Mutating a nanobody against a RelE/ParE family toxin

The target is a type II toxin-antitoxin system RelE/ParE family toxin from Spirosomataceae.

Target sequence: MGGRKIIVRQSVADSIAGIAWFIESKGLVKTAEKFSDSVYDFLEKLGQPLREYNVCRDPDRALLGYKCVVFKKKYTIVFIESTDELLICEFIPSKLIYW

Starting nanobody, numbered sequentially along the chain: QVQLVESGGGLVQAGDSLRLSCAASGLVSSIVAMGWFRQAPGREREFVASIVVSDGQTYGTDSVKGRFAISRDNAKNTMYLQMNSLKPEDTAVYYCAARVSQSVRSYEDYWGQGTQVTVSS

Backbone model:
């Protein structure tokens, strides 16, 4: 029927705001706003119907059943899937979650 | 309503170290990130380093990477800037700042009054 609800953990919202603040602090105010908006737009699209996601490659997250997707080739979004919602658990640079 | 008080500035020689502190008070549970900025005479204020409160991720400008390290003591609501291998070019007033959540995706920034760091050759 419809898509799944996106629930964003406070730590994720804080991470996005901290990255945006870093961009803004370099004098790139418009870029910071676009970054924040693009992340949240991407998150909303994750809830679209009939989407399937891979478990994370990182062994510890994979063991716990976490799903991972890459945003703009630079950040990894870590989340938990359920029937009715996606809980967004982490938003971090992909290089910190490699293996 | 967050108050920020910097300390630890002073006059040092090139190559020396200093540690700046920024004590936060008020609605500290709403702080999402803290950071250090600096302003040298005749120059615009520039970003130095920041830390995200929830997960401890740090960011820093290229000119201080490898020399400065930002950290935070959650229990004391105090942020630190460890400054090593100081150069005369690091001479500036250093400001503590915090980004504070007001509501969903709405933030406000608070600033300290600054602490002077002077590095002589």
């Amino acid at each position: 029927m419809g898509g799944r609800k996106i629930i964003v953990r406070q730590s994720v919202a804080d991470s996005i705001a901290g990255i945006a603040w870093f961009i803004e602090s370099k004098g790139l105010v418009k870029t910071a706003e676009k970054f924040s908006d693009s992340v949240y737009d991407f998150l909303e699209k994750l809830g679209q119907p009939l989407r399937e996601y891979n478990v994370c490659r990182d062994p510890d997250r994979a063991l716990l059943g976490y799903k991972c997707v890459v945003f703009k080739k630079k950040y990894t979004i870590v989340f938990i899937e359920s029937t009715d919602e996606l809980l967004i658990c982490e938003f971090i640079p992909s290089k910190l979650i490699y293996w | 309503q967050v108050q920020l008080v910097e300390s630890g500035g002073g006059l040092v020689q090139a190559g020396d170290s200093l540690r700046l502190s920024c004590a936060a008070s008020g609605l500290v549970s709403s702080i999402v990130a803290m950071g250090w900025f600096r302003q040298a005479p005749g120059r615009e204020r520039e970003f130095v380093a920041s830390i995200v409160v929830s997960d401890g991720q740090t960011y820093g400008t290229d000119s201080v990477k490898g020399r400065f390290a930002i950290s935070r003591d959650n229990a004391k609501n105090t942020m630190y800037l460890q400054m090593n291998s100081l150069k005369p070019e690091d001479t500036a007033v250093y400001y503590c700042a915090a980004r504070v959540s007001q509501s969903v995706r709405s933030y406000e920034d608070y600033w300290g009054q600054g602490t002077q760091v002077t590095v002589s050759s």

All structures and binding outcomes here are computed predictions, not laboratory measurements.

In round 1, predicted binding after Arg99Tyr is better than that of the starting design. In the binder's CDR3, Arg99 lies against target Trp21 and forms a salt bridge with target Glu24. Tyrosine gives up the bridge but touches both Ala17 and Trp21 of that helix, suggesting that a ring suits this nonpolar patch. Binder Tyr107 also gains a hydrogen bond to target Asp14, and binder Asp109 trades an unfavorable approach to target Glu24 for a hydrogen bond to Trp21. This variant becomes the parent, the design on which further mutations are made.

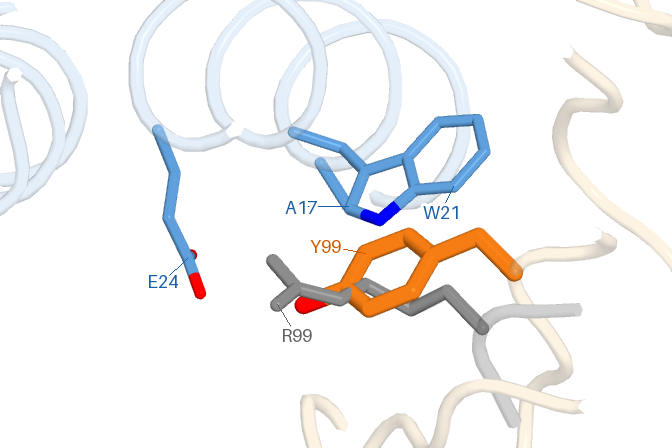
Arg99Tyr with target Ala17, Trp21 and Glu24, showing the old side chain in gray, the new one in orange and target residues in blue. In every panel, a dashed line is a polar contact in that particular model; the text follows the consensus of the predictions, so the two can differ.

In round 2, modelled binding by the Asp109Thr variant resembles that of the parent. Threonine keeps the hydrogen bond to target Trp21 and also rests against it. Contacts appear in CDR2, but binder Tyr107 loses its bond to target Asp14, so the changes may cancel. The parent keeps Asp109.

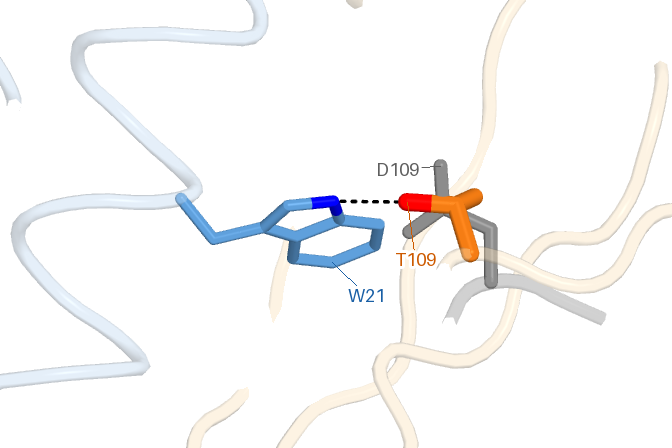
Asp109Thr beside target Trp21.

Round 3 brings Gly35Asp, which greatly hurts predicted binding. Gly35 of CDR1 only grazes target Trp21, and the variant cannot be placed reliably on the target. There may be no room here for a side chain.

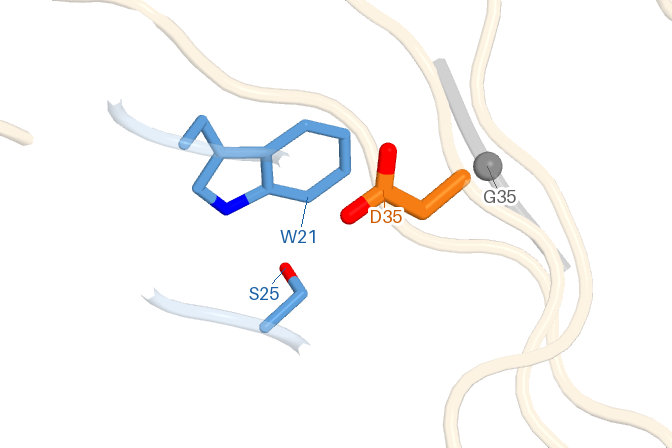
Gly35Asp laid onto the parent's pose, with target Trp21 and Ser25.

In round 4, computed binding after Ser50His/Gln57Arg is far worse than the parent's. In the parent's CDR2, Ser50 brushes target Trp21 and Phe22, while Gln57 lies against target Pro93 and Leu96. Both replacements are bulkier, but no dependable complex emerges, and neither can be blamed alone.

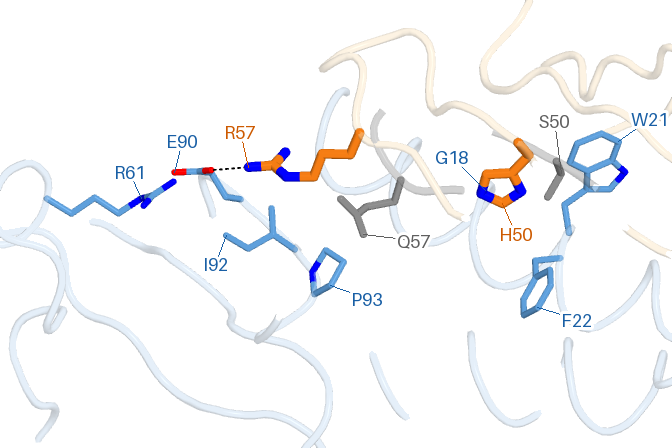
Ser50His/Gln57Arg among target residues including Trp21, Phe22 and Pro93.

In round 5, predicted binding by the Tyr99Asp variant trails the parent's by a wide margin. Aspartate still touches target Trp21 but no longer reaches target Ala17. A short, charged group is probably a poor cover for this nonpolar surface.

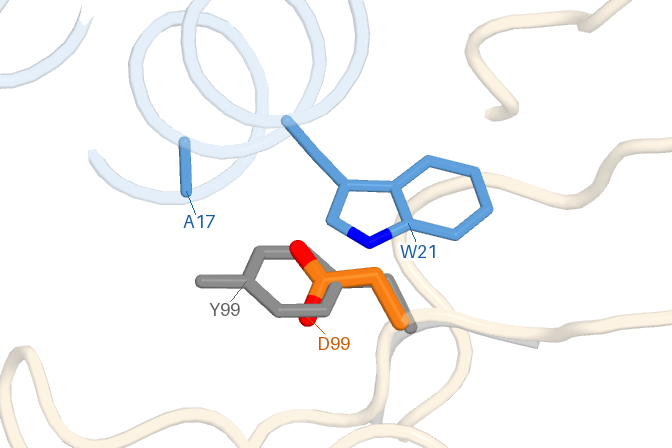
Tyr99Asp with target Ala17 and Trp21.

Consider Gly35Tyr in round 6. It severely weakens modelled binding. A large ring replaces the glycine that skims target Trp21, and the binding mode becomes uncertain. Since a neutral residue fails as aspartate does, crowding is a likelier cause than charge alone.

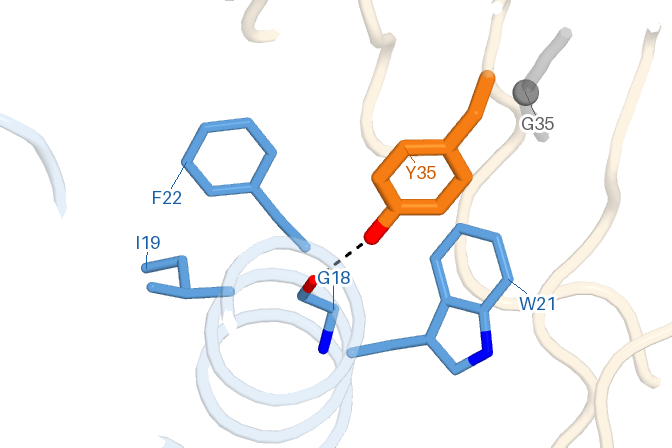
Gly35Tyr with target Gly18, Ile19, Trp21 and Phe22.

In round 7, binding after Ala33Ile is expected to be much poorer than the parent's. The methyl group of Ala33, in CDR1, sits against target Trp21. Branched isoleucine may overfill that space, although the variant gives no trustworthy structure to confirm this.

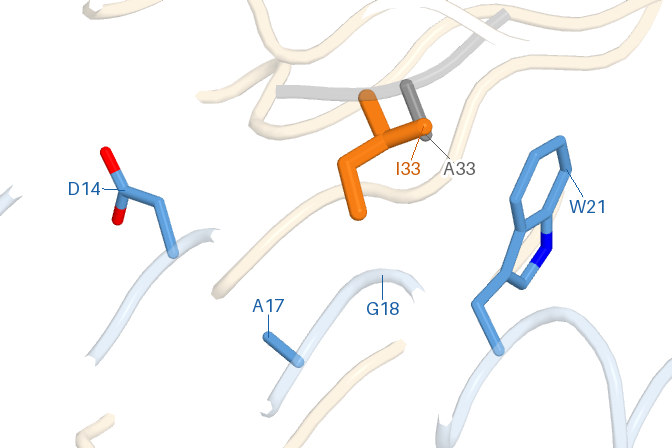
Ala33Ile with target Asp14, Ala17, Gly18 and Trp21.

In round 8, the Tyr59Asp/Tyr107Leu variant falls far behind the parent in predicted binding. Tyr59 of CDR2 ordinarily meets target Phe22, while Tyr107 of CDR3 hydrogen-bonds to target Asp14 and touches target Ala17. Removing both rings leaves no settled pose, and the cost of each mutation cannot be separated.

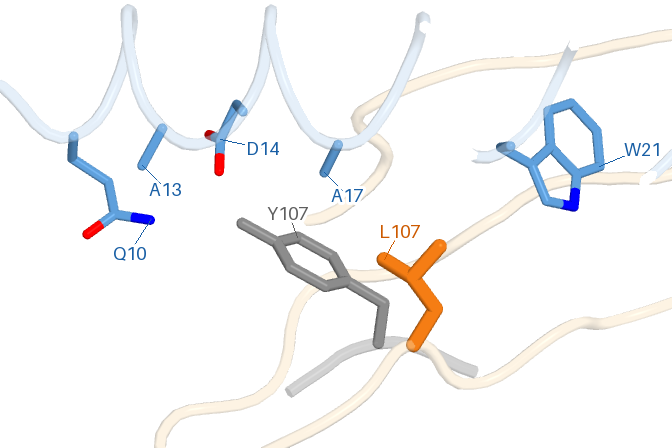
Tyr107Leu laid onto the parent's pose, with nearby target residues including Asp14 and Ala17.

Round 9 tests Val32Asp, which sharply reduces computed binding. Val32 of CDR1 rests against target Asp14, so the mutation would bring like charges together. Repulsion is plausible, though the variant's placement is too uncertain to show it.

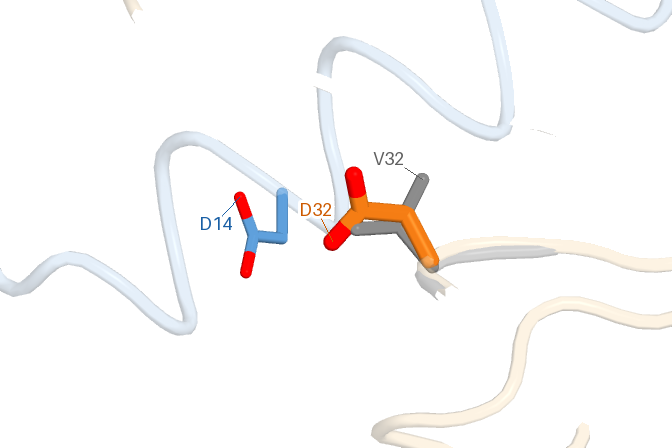
Val32Asp laid onto the parent's pose beside target Asp14.

In round 10, predicted binding after Tyr59Thr is far worse than that of the parent. Threonine still touches target Phe22, and binder Ala33 gains a contact with target Gly18, so the contacts alone do not explain the loss. Perhaps a small side chain cannot replace the broad face of an aromatic ring.

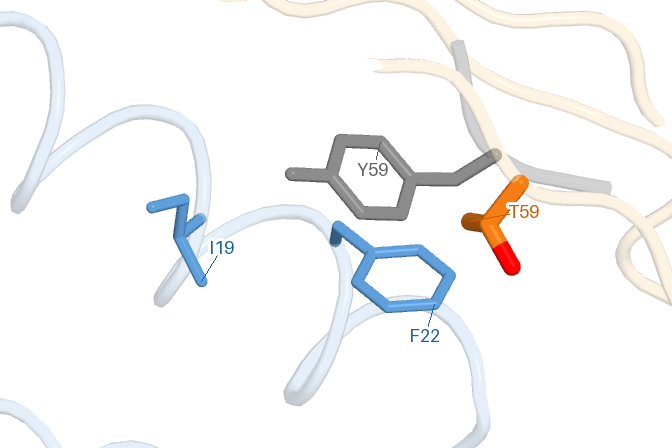
Tyr59Thr with target Ile19 and Phe22.

In round 11, modelled binding by the Gln57Leu/Asp109Leu variant lags far behind the parent's. Binder Gln57 ordinarily contacts target Pro93 and Leu96, and binder Asp109 hydrogen-bonds to target Trp21. A leucine side chain cannot make that bond, which threonine preserves, but with paired mutations and no reliable complex the cause remains open.

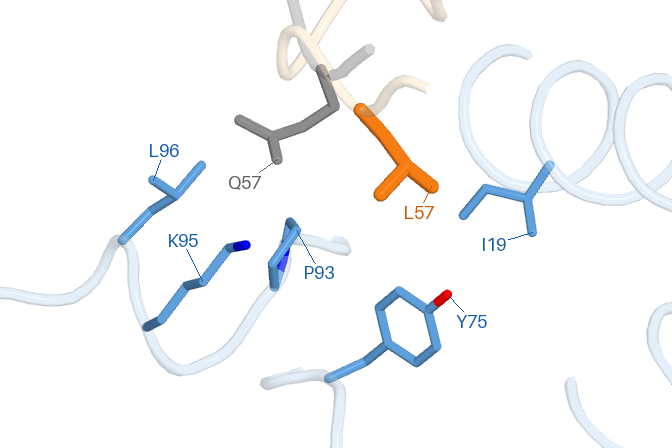
Gln57Leu among target residues including Pro93, Lys95 and Leu96.

Take Ser101Arg in round 12. It improves predicted binding. Ser101 of CDR3 scarcely reaches target Gln10, whereas arginine lies along target Gln10 and Asp14 and forms a salt bridge with the latter. Its length and positive charge appear well matched to this acidic spot. Binder Asp55 also gains a contact with target Pro93. The variant, carrying Tyr99 and Arg101, becomes the parent.

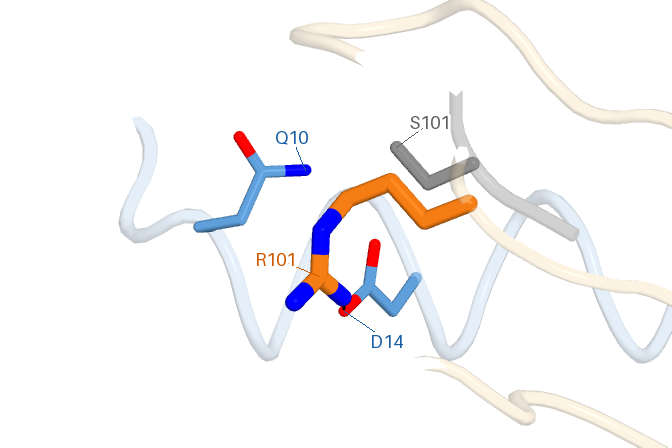
Ser101Arg with target Gln10 and Asp14.

In round 13, computed binding after Gly35Leu is much worse than that of the new parent. No convincing complex forms with leucine in place of the glycine next to target Trp21. Acidic, aromatic and aliphatic replacements all fail here, which points to a lack of space.

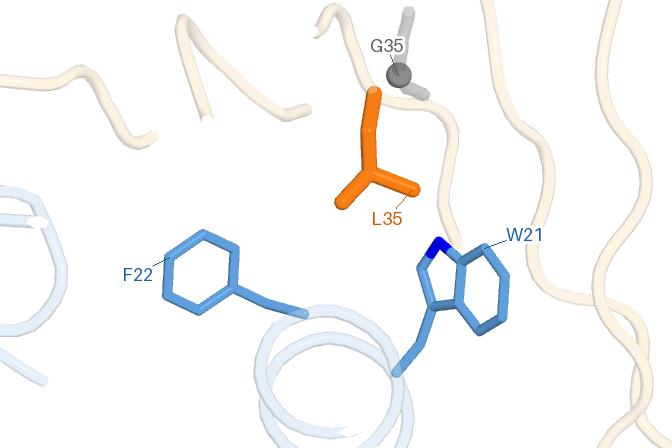
Gly35Leu with target Trp21 and Phe22.

In round 14, predicted binding by the Val32His variant falls far short of the parent's. Histidine could in principle hydrogen-bond to target Asp14, which valine simply leans on, yet the variant finds no clear pose. Shape may therefore matter here as well as charge.

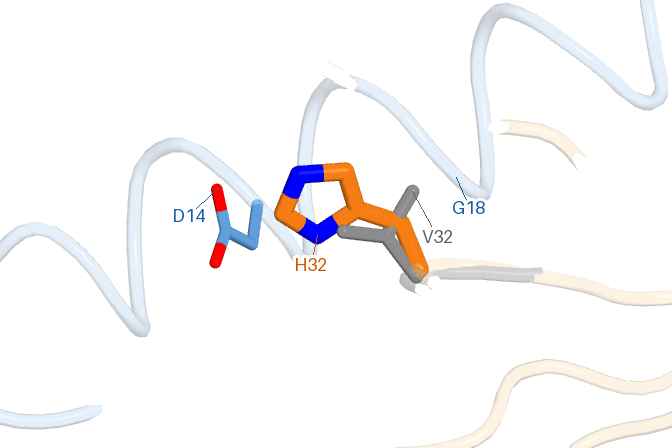
Val32His laid onto the parent's pose, with target Asp14 and Gly18.

Round 15 brings Asp55Arg/Tyr107Asp, which badly hurts modelled binding. In the parent, Asp55 touches target Pro93, and Tyr107 covers target Asp14 and Ala17 while hydrogen-bonding to Asp14. Aspartate at 107 would remove the ring and set an acid near an acid, but the pose is unresolved and Arg55 may share the blame.

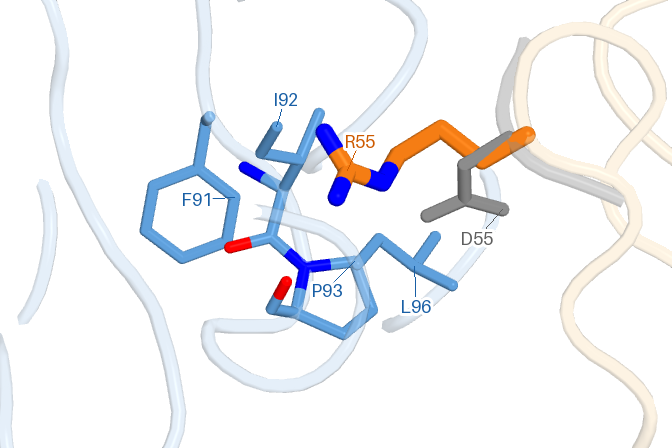
Asp55Arg laid onto the parent's pose, with target Phe91, Ile92, Pro93 and Leu96.

In round 16, predicted binding after Arg105Lys is on par with the parent's. Arg105 of CDR3 rests on target Tyr40, whereas lysine makes no lasting contact with the target. That contact seems to contribute little. The parent stays unchanged.

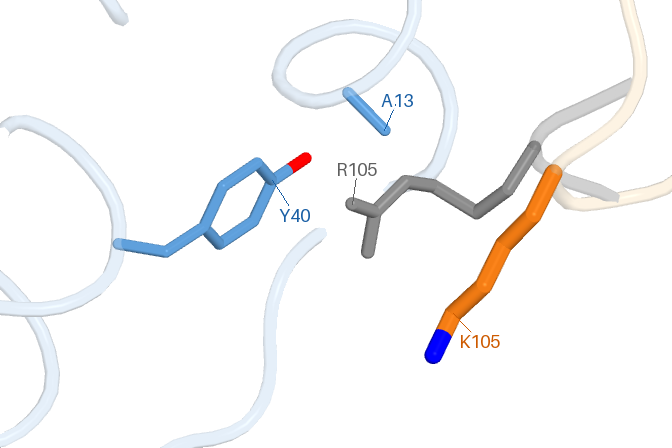
Arg105Lys with target Ala13 and Tyr40.

In round 17, the Val32Trp variant trails the parent greatly in computed binding. A bulky indole replaces the compact side chain against target Asp14, and the binder can no longer be positioned with confidence. Together with aspartate and histidine, this suggests a site fitted to a small nonpolar residue.

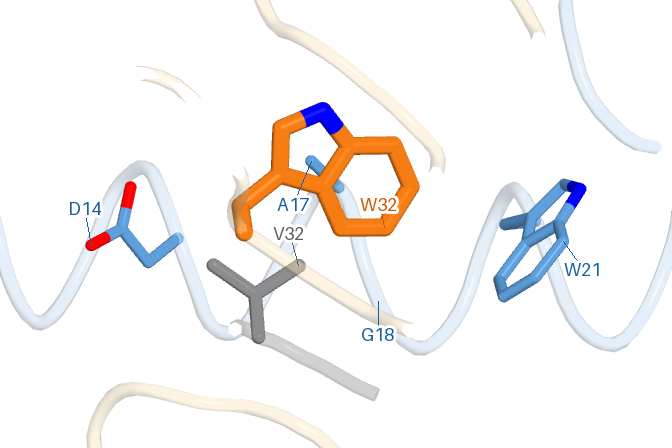
Val32Trp with target Asp14, Ala17, Gly18 and Trp21.

Consider Ser50Glu/Asp55Leu in round 18. It helps predicted binding. Where serine makes only glancing contact, binder Glu50 lies against target Trp21 and Phe22 and hydrogen-bonds to the Phe22 backbone. Binder Leu55 keeps aspartate's contact with target Pro93 and adds target Ser15, Ile19 and Ile92, a largely hydrophobic patch that should suit leucine. Binder Phe47 loses its contact with target Lys26, and binder Asp109 its bond to target Trp21. Either CDR2 mutation, or both, could supply the gain, and both pass into the parent.

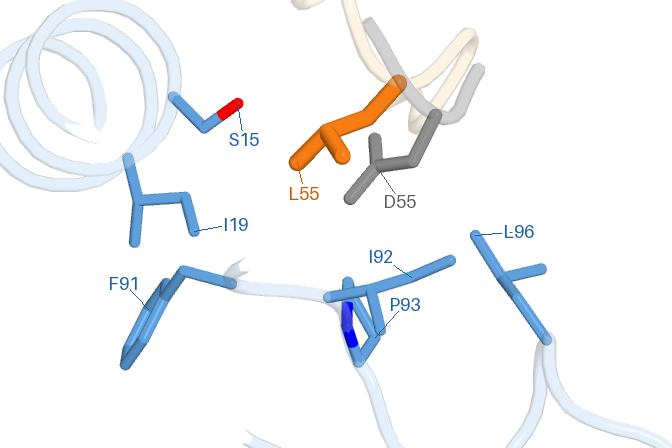
Asp55Leu among target residues including Ser15, Ile19, Ile92 and Pro93.

In round 19, modelled binding after Tyr99Val/Tyr107Phe is worse than that of the parent. Binder Val99 keeps target Trp21 but loses target Ala17. Binder Phe107 still covers target Asp14 and Ala17 but, lacking a hydroxyl, drops the hydrogen bonds to Asp14 and the backbone of target Ala13. Either loss could explain the decline, and neither mutation is kept.

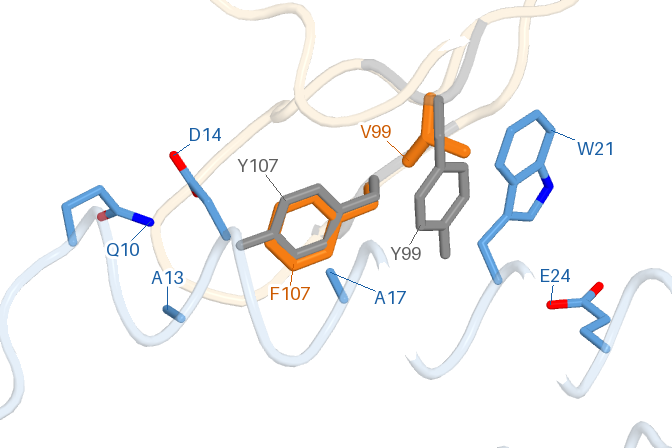
Tyr99Val/Tyr107Phe among target residues including Ala13, Asp14, Ala17 and Trp21.

The best design is the product of round 18, Ser50Glu/Asp55Leu/Arg99Tyr/Ser101Arg. It is predicted to bind far better than the starting nanobody, and its interface is modelled with confidence.

Final sequence: QVQLVESGGGLVQAGDSLRLSCAASGLVSSIVAMGWFRQAPGREREFVAEIVVSLGQTYGTDSVKGRFAISRDNAKNTMYLQMNSLKPEDTAVYYCAAYVRQSVRSYEDYWGQGTQVTVSS

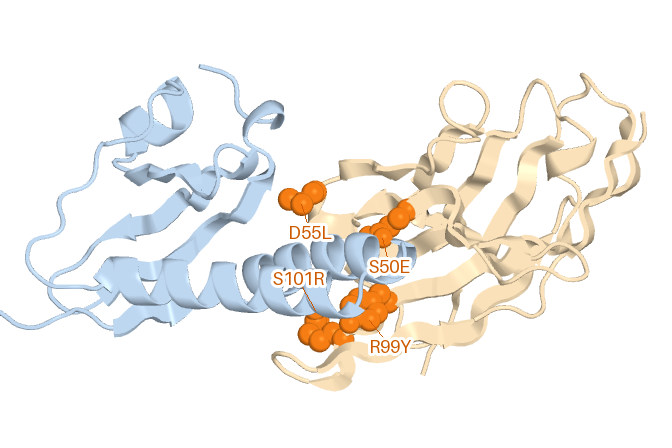
The whole final complex, with the target in pale blue, the binder in pale orange and the mutated side chains as orange spheres.

The predictions favor a binder that covers the target helix from Gln10 to Ser25. Around target Ala17, Trp21 and Phe22, they favor aromatic rings at binder positions 99 and 59, alongside framework Phe37 and Phe47. Near target Asp14, they favor a long cation at 101 and probably the ring and hydroxyl of Tyr107. In CDR2, they favor the combination of Glu50, which reaches the target Phe22 backbone, and hydrophobic Leu55, which meets target Ile19, Ile92 and Pro93.

Binder positions 105 and 109 tolerate lysine and threonine respectively, without predicted gain. The predictions argue against trading the interface tyrosines for small or acidic residues, and against adding bulk or charge in CDR1, where compact Val32, Ala33 and Gly35 fare far better than every replacement tried.